Designing a nanobody against a cupin barrel protein

The target is the Cupin 2 conserved barrel domain protein from Methylococcaceae, possibly just one domain of it: MNNNCYLKYAGMFGLPLAMLTLGISTATAQTQGKFDRKLLLEQQIELPSNSVHAKTIKVTIPAGFKTPDHTHDGPGPRYVVKGKLKVIEGDKTGVYSAGDVFWESGDVMSVENVGKGTAELIIFELAQPKQPEKK

The starting binder is a nanobody, numbered sequentially along its chain: DVQLVESGGGLVQAGGSLGLSCAASGTISKTSVMGWYRQAPGKQREMVATSNYNGEANYADSAKGRFTISRDNAKNTVYLQMNSLKPEDTAVYYCNYLLMKSGSDVAEYWGQGTQVTVSS

Here is the predicted structure of the unmutated complex.
């Protein structure tokens, strides 16, 4: 009496698992040495005006240094060139390493180098045009 | 303009202590960071310690546990107490005043430096 035999004979077994050979071949093998694009950040914004003062600022941050709480003149993405930075903006905290991009909205924020060496950060700002300085 | 005058440098034997001070001209901003940096011969200038207006301090790893930064806002003065000094602490020590008017508008001022020499 062999009920197993009948079921196995029905071939439910698996055919096909061709799936197991799916090898889910990973595309990871091809990332070096080819044209490639990766979206790091996407942000919809309202510009502060029809004309903006666009700035790119490089910041070098010594190990252990923490900025005071501050704001920026305009919003924009930031790119971590090297090091490891702890960023607090409002109630949000993030830790970013080389190659990371994060958005700054212009809220009160601080940056701390929590890495072992010097950190470098590139700031992109879209600010209102500068007003003439007072005497 | 802010002008910074360091004092307190000198020659001290290994294991000794030394206190540095830096007096700033004018009114200290509540958004300022004052601090100490050092430069040994043939090396780049490096942060040692910083203090914000509220007295929150940050230290380089080389300074932790040996050095203490403090501020006297009424005197516009920052201090660095250096204990357990080592020959590798030999450097010119510079006072720094960092004024962040905003994250996009930063003014930075330096003292002329004071020599610290630690003999073995």
């Amino acid at each position: 009496m062999n009920n197993n035999c009948y079921l196995k004979y029905a071939g439910m077994f698996g055919l096909p698992l061709a799936m197991l050979t799916l090898g889910i071949s990973t595309a990871t093998a091809q990332t070096q040495g080819k044209f490639d694009r990766k979206l790091l950040l996407e942000q919809q914004i309202e510009l502060p005006s029809n004309s903006v003062h666009a700035k790119t600022i490089k910041v070098t941050i010594p190990a252990g240094f923490k900025t005071p709480d501050h704001t920026h003149d305009g919003p924009g993405p930031r790119y971590v060139v090297k090091g490891k930075l702890k960023v607090i903006e409002g109630d949000k905290t993030g830790v970013y390493s080389a190659g990371d991009v994060f958005w700054e909205s212009g809220d009160v924020m601080s940056v701390e180098n929590v890495g072992k060496g010097t950190a470098e950060l590139i700031i992109f700002e879209l600010a209102q045009p500068k007003q003439p300085e007072k005497k | 303009d802010v002008q910074l005058v360091e004092s307190g440098g000198g020659l001290v034997q290994a294991g000794g202590s030394l206190g540095l001070s830096c007096a700033a001209s004018g009114t200290i901003s509540k958004t300022s960071v004052m601090g100490w940096y050092r430069q040994a011969p043939g090396k780049q200038r490096e942060m040692v310690a910083t203090s914000n207006y509220n007295g929150e301090a940050n230290y380089a790893d080389s300074a932790k546990g040996r050095f203490t930064i403090s501020r006297d806002n009424a005197k516009n003065t920052v201090y660095l107490q250096m204990n357990s000094l080592k020959p590798e602490d030999t450097a010119v020590y510079y006072c720094n005043y960092l004024l962040m008017k905003s994250g996009s508008d930063v003014a930075e001022y330096w003292g002329q430096g004071t020599q610290v020499t630690v003999s073995s």

All structures and binding outcomes here are predictions from modelled complexes, not measurements.

What happens with arginine in place of Met100, in the binder's CDR3? Computed binding goes down sharply. Methionine lies against Thr67, Pro68 and His70 in a target loop, whereas the arginine variant cannot be placed on the target with confidence. A flexible, nonpolar side chain probably suits this patch better than a charge that is costly to shield from water. The starting design remains the best so far.

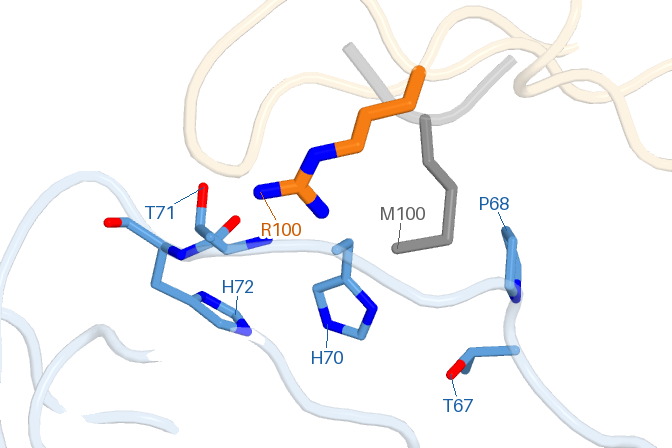
Arginine (new side chain, orange) in place of Met100 (old side chain, gray), laid onto the earlier design's pose, with target residues Thr67, Pro68, His70, Thr71 and His72 in blue. Only one of the repeated predictions is pictured each time, with dashes for its possible hydrogen bonds; the text counts only contacts that most of the models share.

How does valine fare in place of Leu98, also in the binder's CDR3? It is predicted to weaken binding, so leucine stays. Leu98 rests against the ring of the target's Phe65, and with valine the binding arrangement becomes uncertain. Both side chains are hydrophobic, but valine is a carbon shorter and may not reach the ring.

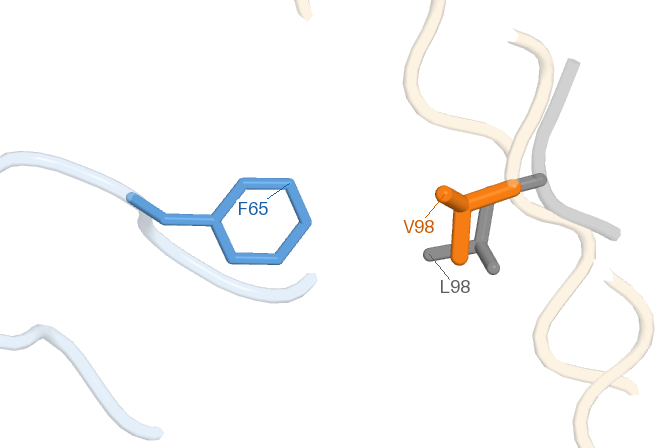
Valine in place of Leu98, shown with the target's Phe65.

And alanine in place of the binder's Gly103, further along CDR3? The variant scores about level with the starting design and is not adopted. Alanine preserves glycine's backbone-to-backbone hydrogen bond with the target's Thr71 and adds contact with its His72. Next door, the binder's Ser104 shifts its hydrogen bond from the target's Glu125 to Asp73. A methyl group appears to fit here without offering any net benefit.

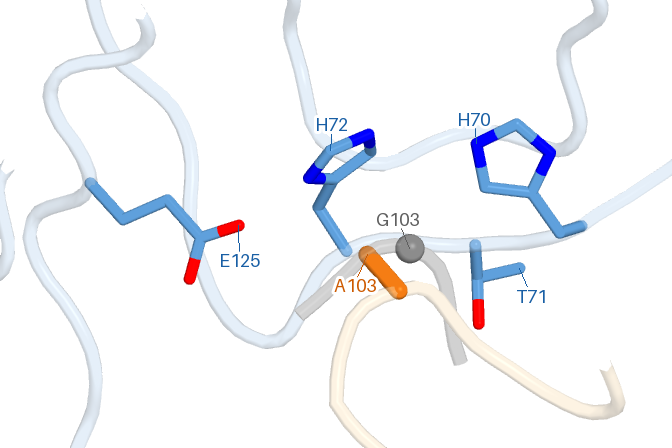
Alanine in place of Gly103, shown with the target's His70, Thr71, His72 and Glu125.

What about phenylalanine in place of the same Gly103? The modelled interaction gets much weaker, and glycine is retained. Where glycine pairs its backbone with the target's Thr71, phenylalanine leaves no reliable picture of the complex. Such pairing requires the chains to come close, and a large ring plausibly gets in the way.

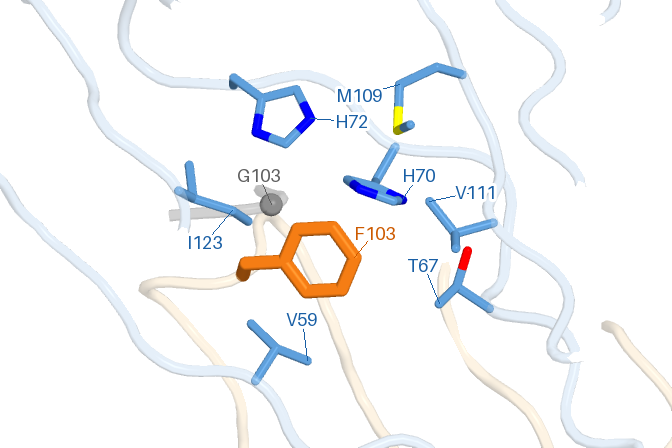
Phenylalanine in place of Gly103, shown with the target's Val59, Thr67, His70, His72, Met109, Val111 and Ile123.

Moving to the binder's CDR1, what does lysine do in place of Val33? It is expected to hurt badly and is set aside. Valine touches the target's Phe65 and Pro68, while the lysine variant has no dependable position on the target. Those rings offer a nonpolar surface with nothing to balance a positive charge, which is a likely source of the trouble.

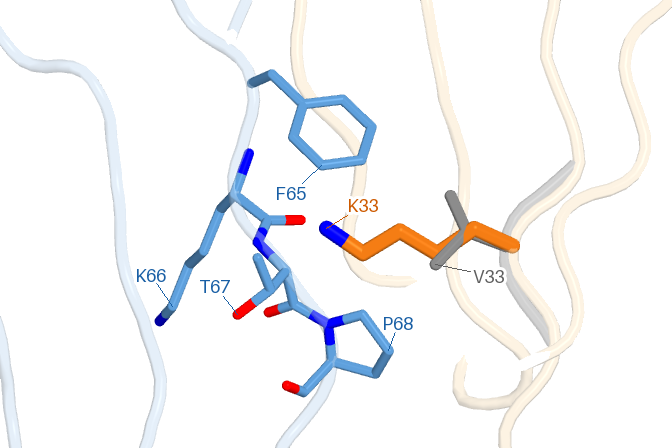
Lysine in place of Val33, laid onto the earlier design's pose, with the target's Phe65, Lys66, Thr67 and Pro68.

What if leucine goes in place of Val33 instead? Computed binding goes up, and this variant becomes the best design so far. Leucine meets the same target residues as valine, Phe65 and Pro68, and its extra carbon may fill the space against them more snugly. The binder's Ser104 also gains a hydrogen bond to the target's Lys55, so the benefit need not be entirely local.

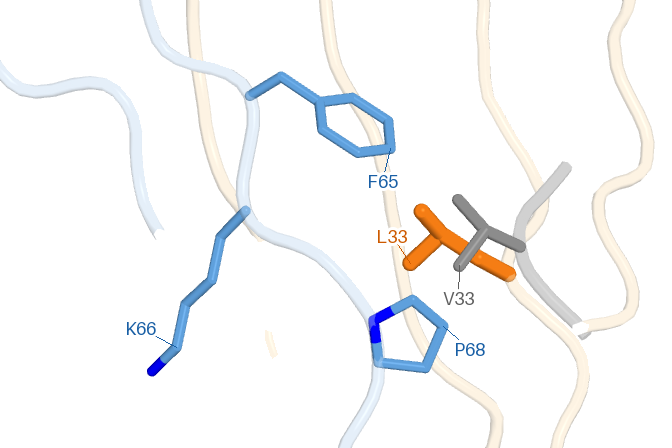
Leucine in place of Val33, shown with the target's Phe65, Lys66 and Pro68.

With Leu33 carried forward, what comes of asparagine in place of Ser104 in the binder's CDR3? Predicted binding is essentially unchanged, so serine stays. Asparagine gives up serine's hydrogen bond to the target's Lys55. In return it leans on the target's Asp73 and hydrogen bonds to that residue's backbone and to Glu125. This looks like an even trade between neutral polar side chains.

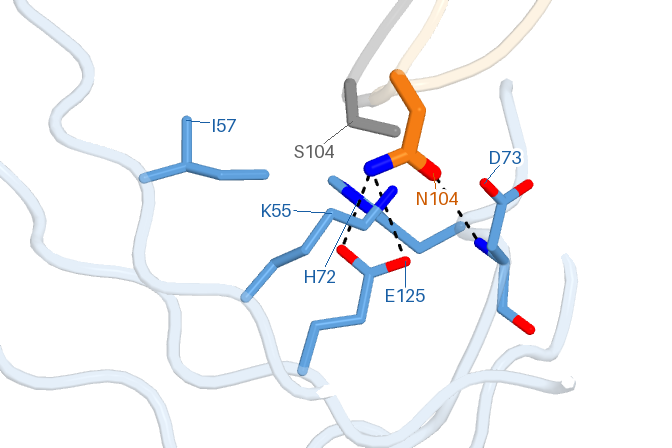
Asparagine in place of Ser104, shown with the target's Lys55, Ile57, His72, Asp73 and Glu125.

In the binder's CDR2, how does glutamine do in place of Asn58? It scores far below the best design so far and is dropped. Asn58, which at the start hydrogen bonded to the backbone of the target's Gly64, now bonds to its Glu112. Glutamine loses that bond and lies against the target's Lys66 instead. The amide group is the same, so the added length is the likely problem.

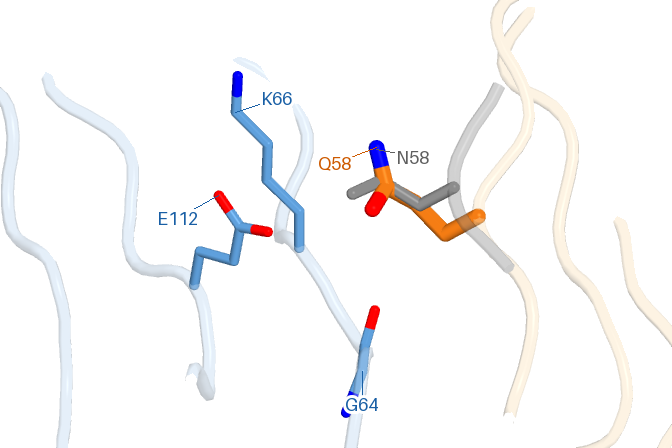
Glutamine in place of Asn58, shown with the target's Gly64, Lys66 and Glu112.

What is the effect of tryptophan in place of the binder's Leu33? It is predicted to weaken binding greatly, and leucine is kept. Leucine's fit against the target's Phe65 and Pro68 gives way to a complex that cannot be modelled confidently. Taken with valine and lysine, this suggests a site that wants a nonpolar side chain but has limited room for one.

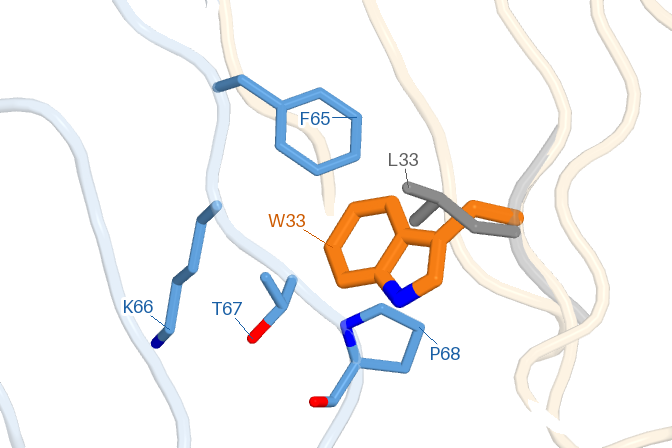
Tryptophan in place of Leu33, shown with the target's Phe65, Lys66, Thr67 and Pro68.

Back in the binder's CDR3, what follows from asparagine in place of Met100? The modelled interaction becomes far weaker, so methionine remains. As with arginine, methionine's contact with the target's Thr67, Pro68 and His70 is replaced by an uncertain arrangement. Asparagine is short and neutral while arginine is long and charged, so their shared polarity seems the best explanation.

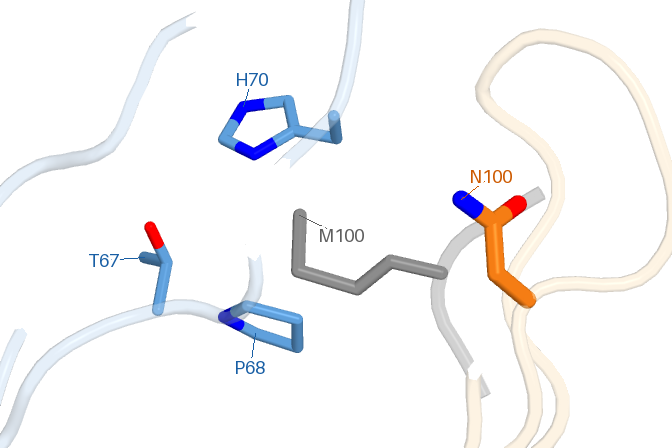
Asparagine in place of Met100, laid onto the earlier design's pose, with the target's Thr67, Pro68 and His70.

How does the binder respond to arginine in place of Gly103? Computed binding falls steeply, and the substitution is discarded. Arginine reaches the target's Ile123, but the backbone hydrogen bond with its Thr71 is gone. Making room for the long side chain probably pulls the backbones apart, and a hydrophobic isoleucine offers nothing to satisfy the charge.

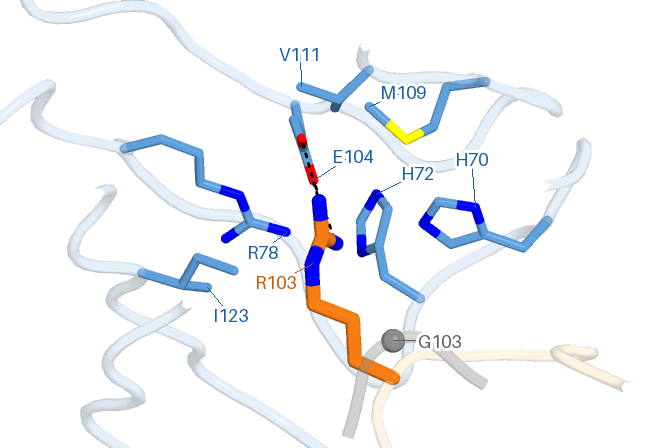
Arginine in place of Gly103, shown with the target's His70, His72, Arg78, Glu104, Met109, Val111 and Ile123.

What does methionine bring in place of Asn52, in the binder's CDR2? It is expected to help, and it joins Leu33 in the best design so far. Asparagine had no lasting contact with the target, whereas methionine settles against the target's Lys66 and Pro68. Proline's ring and lysine's hydrocarbon stem both suit a nonpolar partner. This added packing apparently outweighs the loss of the hydrogen bond between the binder's Asn58 and the target's Glu112.

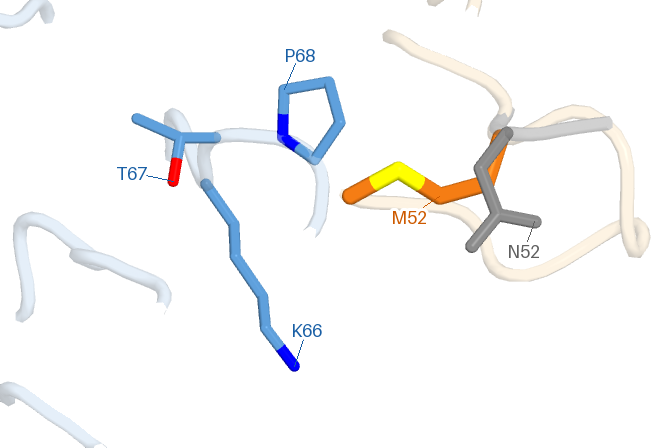
Methionine in place of Asn52, shown with the target's Lys66, Thr67 and Pro68.

And lysine in place of Ser102, in the binder's CDR3? The modelled interaction is about as strong as before, and lysine is not carried forward. Serine only grazes the target's His70, Thr71 and Asp73, while lysine forms a salt bridge with that aspartate. The new pairing may do little more than repay the cost of restraining a flexible side chain and displacing water from the charges.

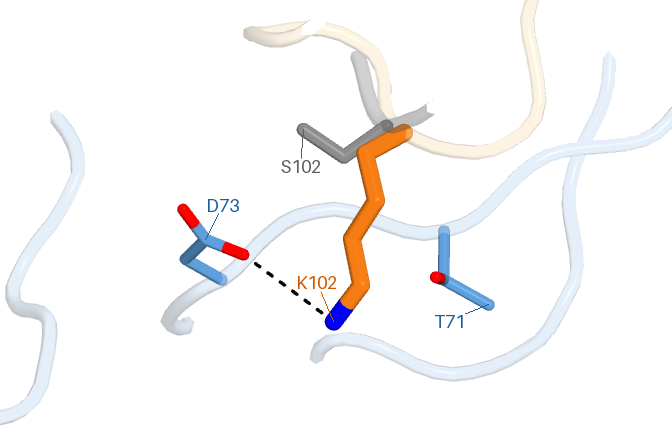
Lysine in place of Ser102, shown with the target's Thr71 and Asp73.

What happens with aspartate in place of the binder's Ser104? The variant scores above the best design so far and takes over that role. Serine's hydrogen bond with the target's Lys55 becomes a salt bridge. Aspartate also rests against the target's Asp73 and hydrogen bonds to its backbone, although this brings it near the negative charges of Asp73 and Glu125. Asparagine made similar contacts with Asp73 in an earlier design without a gain, which points to the pairing with Lys55 as the likely advantage.

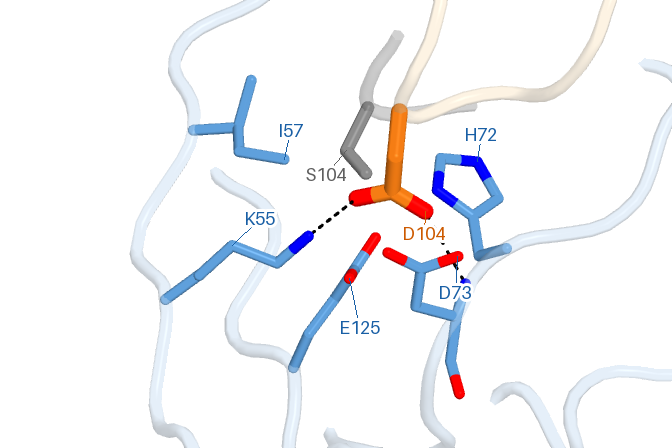
Aspartate in place of Ser104, shown with the target's Lys55, Ile57, His72, Asp73 and Glu125.

With Leu33, Met52 and Asp104 in the binder, how does arginine fare in place of Asn58? Computed binding goes down a long way, so asparagine stays. Asn58 by now only brushes the target's Gly64, Lys66 and Glu112. Arginine forms a salt bridge with Glu112 but presses against the similarly charged Lys66. That lysine loses its packing with the binder's Met52 and its salt bridge with the binder's Glu56, and the binder's Asp104 loses its hydrogen bond to the target's Asp73 backbone. As with glutamine, a longer side chain seems to crowd Lys66.

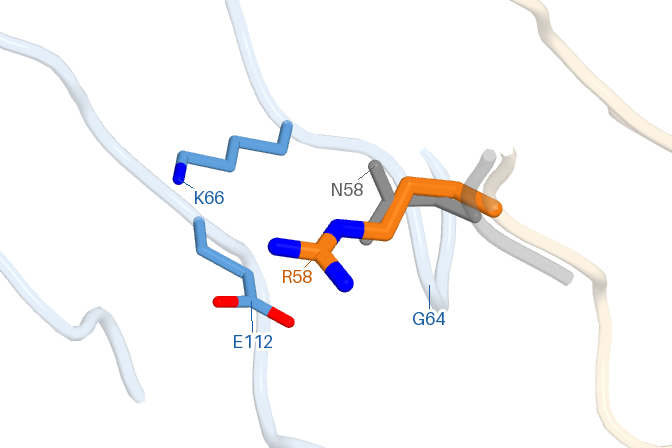
Arginine in place of Asn58, shown with the target's Gly64, Lys66 and Glu112.

What about leucine in place of the binder's Gly103? It is predicted to weaken binding, and glycine is kept. Leucine contacts the target's Ile57 and His72, but the backbone bond to Thr71 passes to the binder's Lys101, and the binder's Asp104 loses its hold on the target's Asp73. Elsewhere, the binder's Glu56 gains packing on the target's Lys66, and its Asn58 regains the bond to Glu112. These gains evidently fall short, probably because leucine's bulk shifts CDR3 out of its preferred alignment.

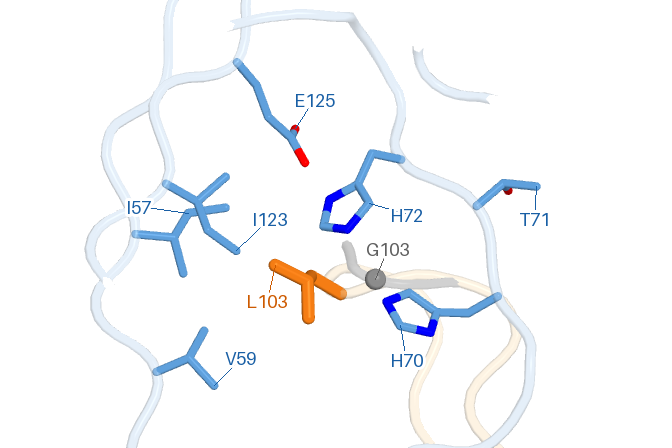
Leucine in place of Gly103, shown with the target's Ile57, Val59, His70, Thr71, His72, Ile123 and Glu125.

The best design overall has leucine in place of Val33, methionine in place of Asn52 and aspartate in place of Ser104. It is predicted to bind far more strongly than the starting design, and its interface is modelled with confidence.

Its sequence is: DVQLVESGGGLVQAGGSLGLSCAASGTISKTSLMGWYRQAPGKQREMVATSMYNGEANYADSAKGRFTISRDNAKNTVYLQMNSLKPEDTAVYYCNYLLMKSGDDVAEYWGQGTQVTVSS

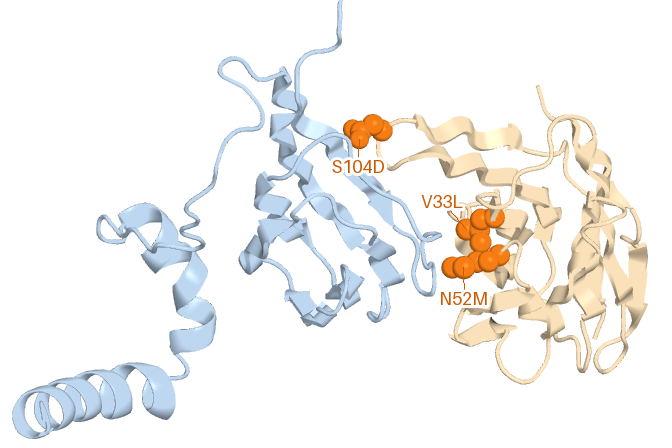
The whole final complex, with the target in pale blue, the binder in pale orange and the side chains that differ from the start as orange spheres.

Against this target, the predictions favor medium-sized nonpolar side chains along the loop from Gly64 to His70. The binder's Leu33 covers the target's Phe65 and Pro68, its Met52 covers Lys66 and Pro68, and its Met100 covers Pro68 and His70. The binder's Met47 and Thr50, never varied, also rest on Phe65. Leucine is preferred to valine at binder position 98, although its contact with Phe65 is not evident in the final complex.

Around this core, the predictions favor glycine or alanine at binder position 103, allowing backbone pairing with the target's Thr71, and aspartate at 104 to meet the target's Lys55. The binder's Glu56 and Asp61, also unvaried, form salt bridges with the target's Lys66 and Lys116 respectively. They argue against lysine or tryptophan at binder position 33, polar side chains at 100, bulk at 103 and longer side chains at 58. A new salt bridge is not enough in itself, and is best avoided where it displaces the contacts around it.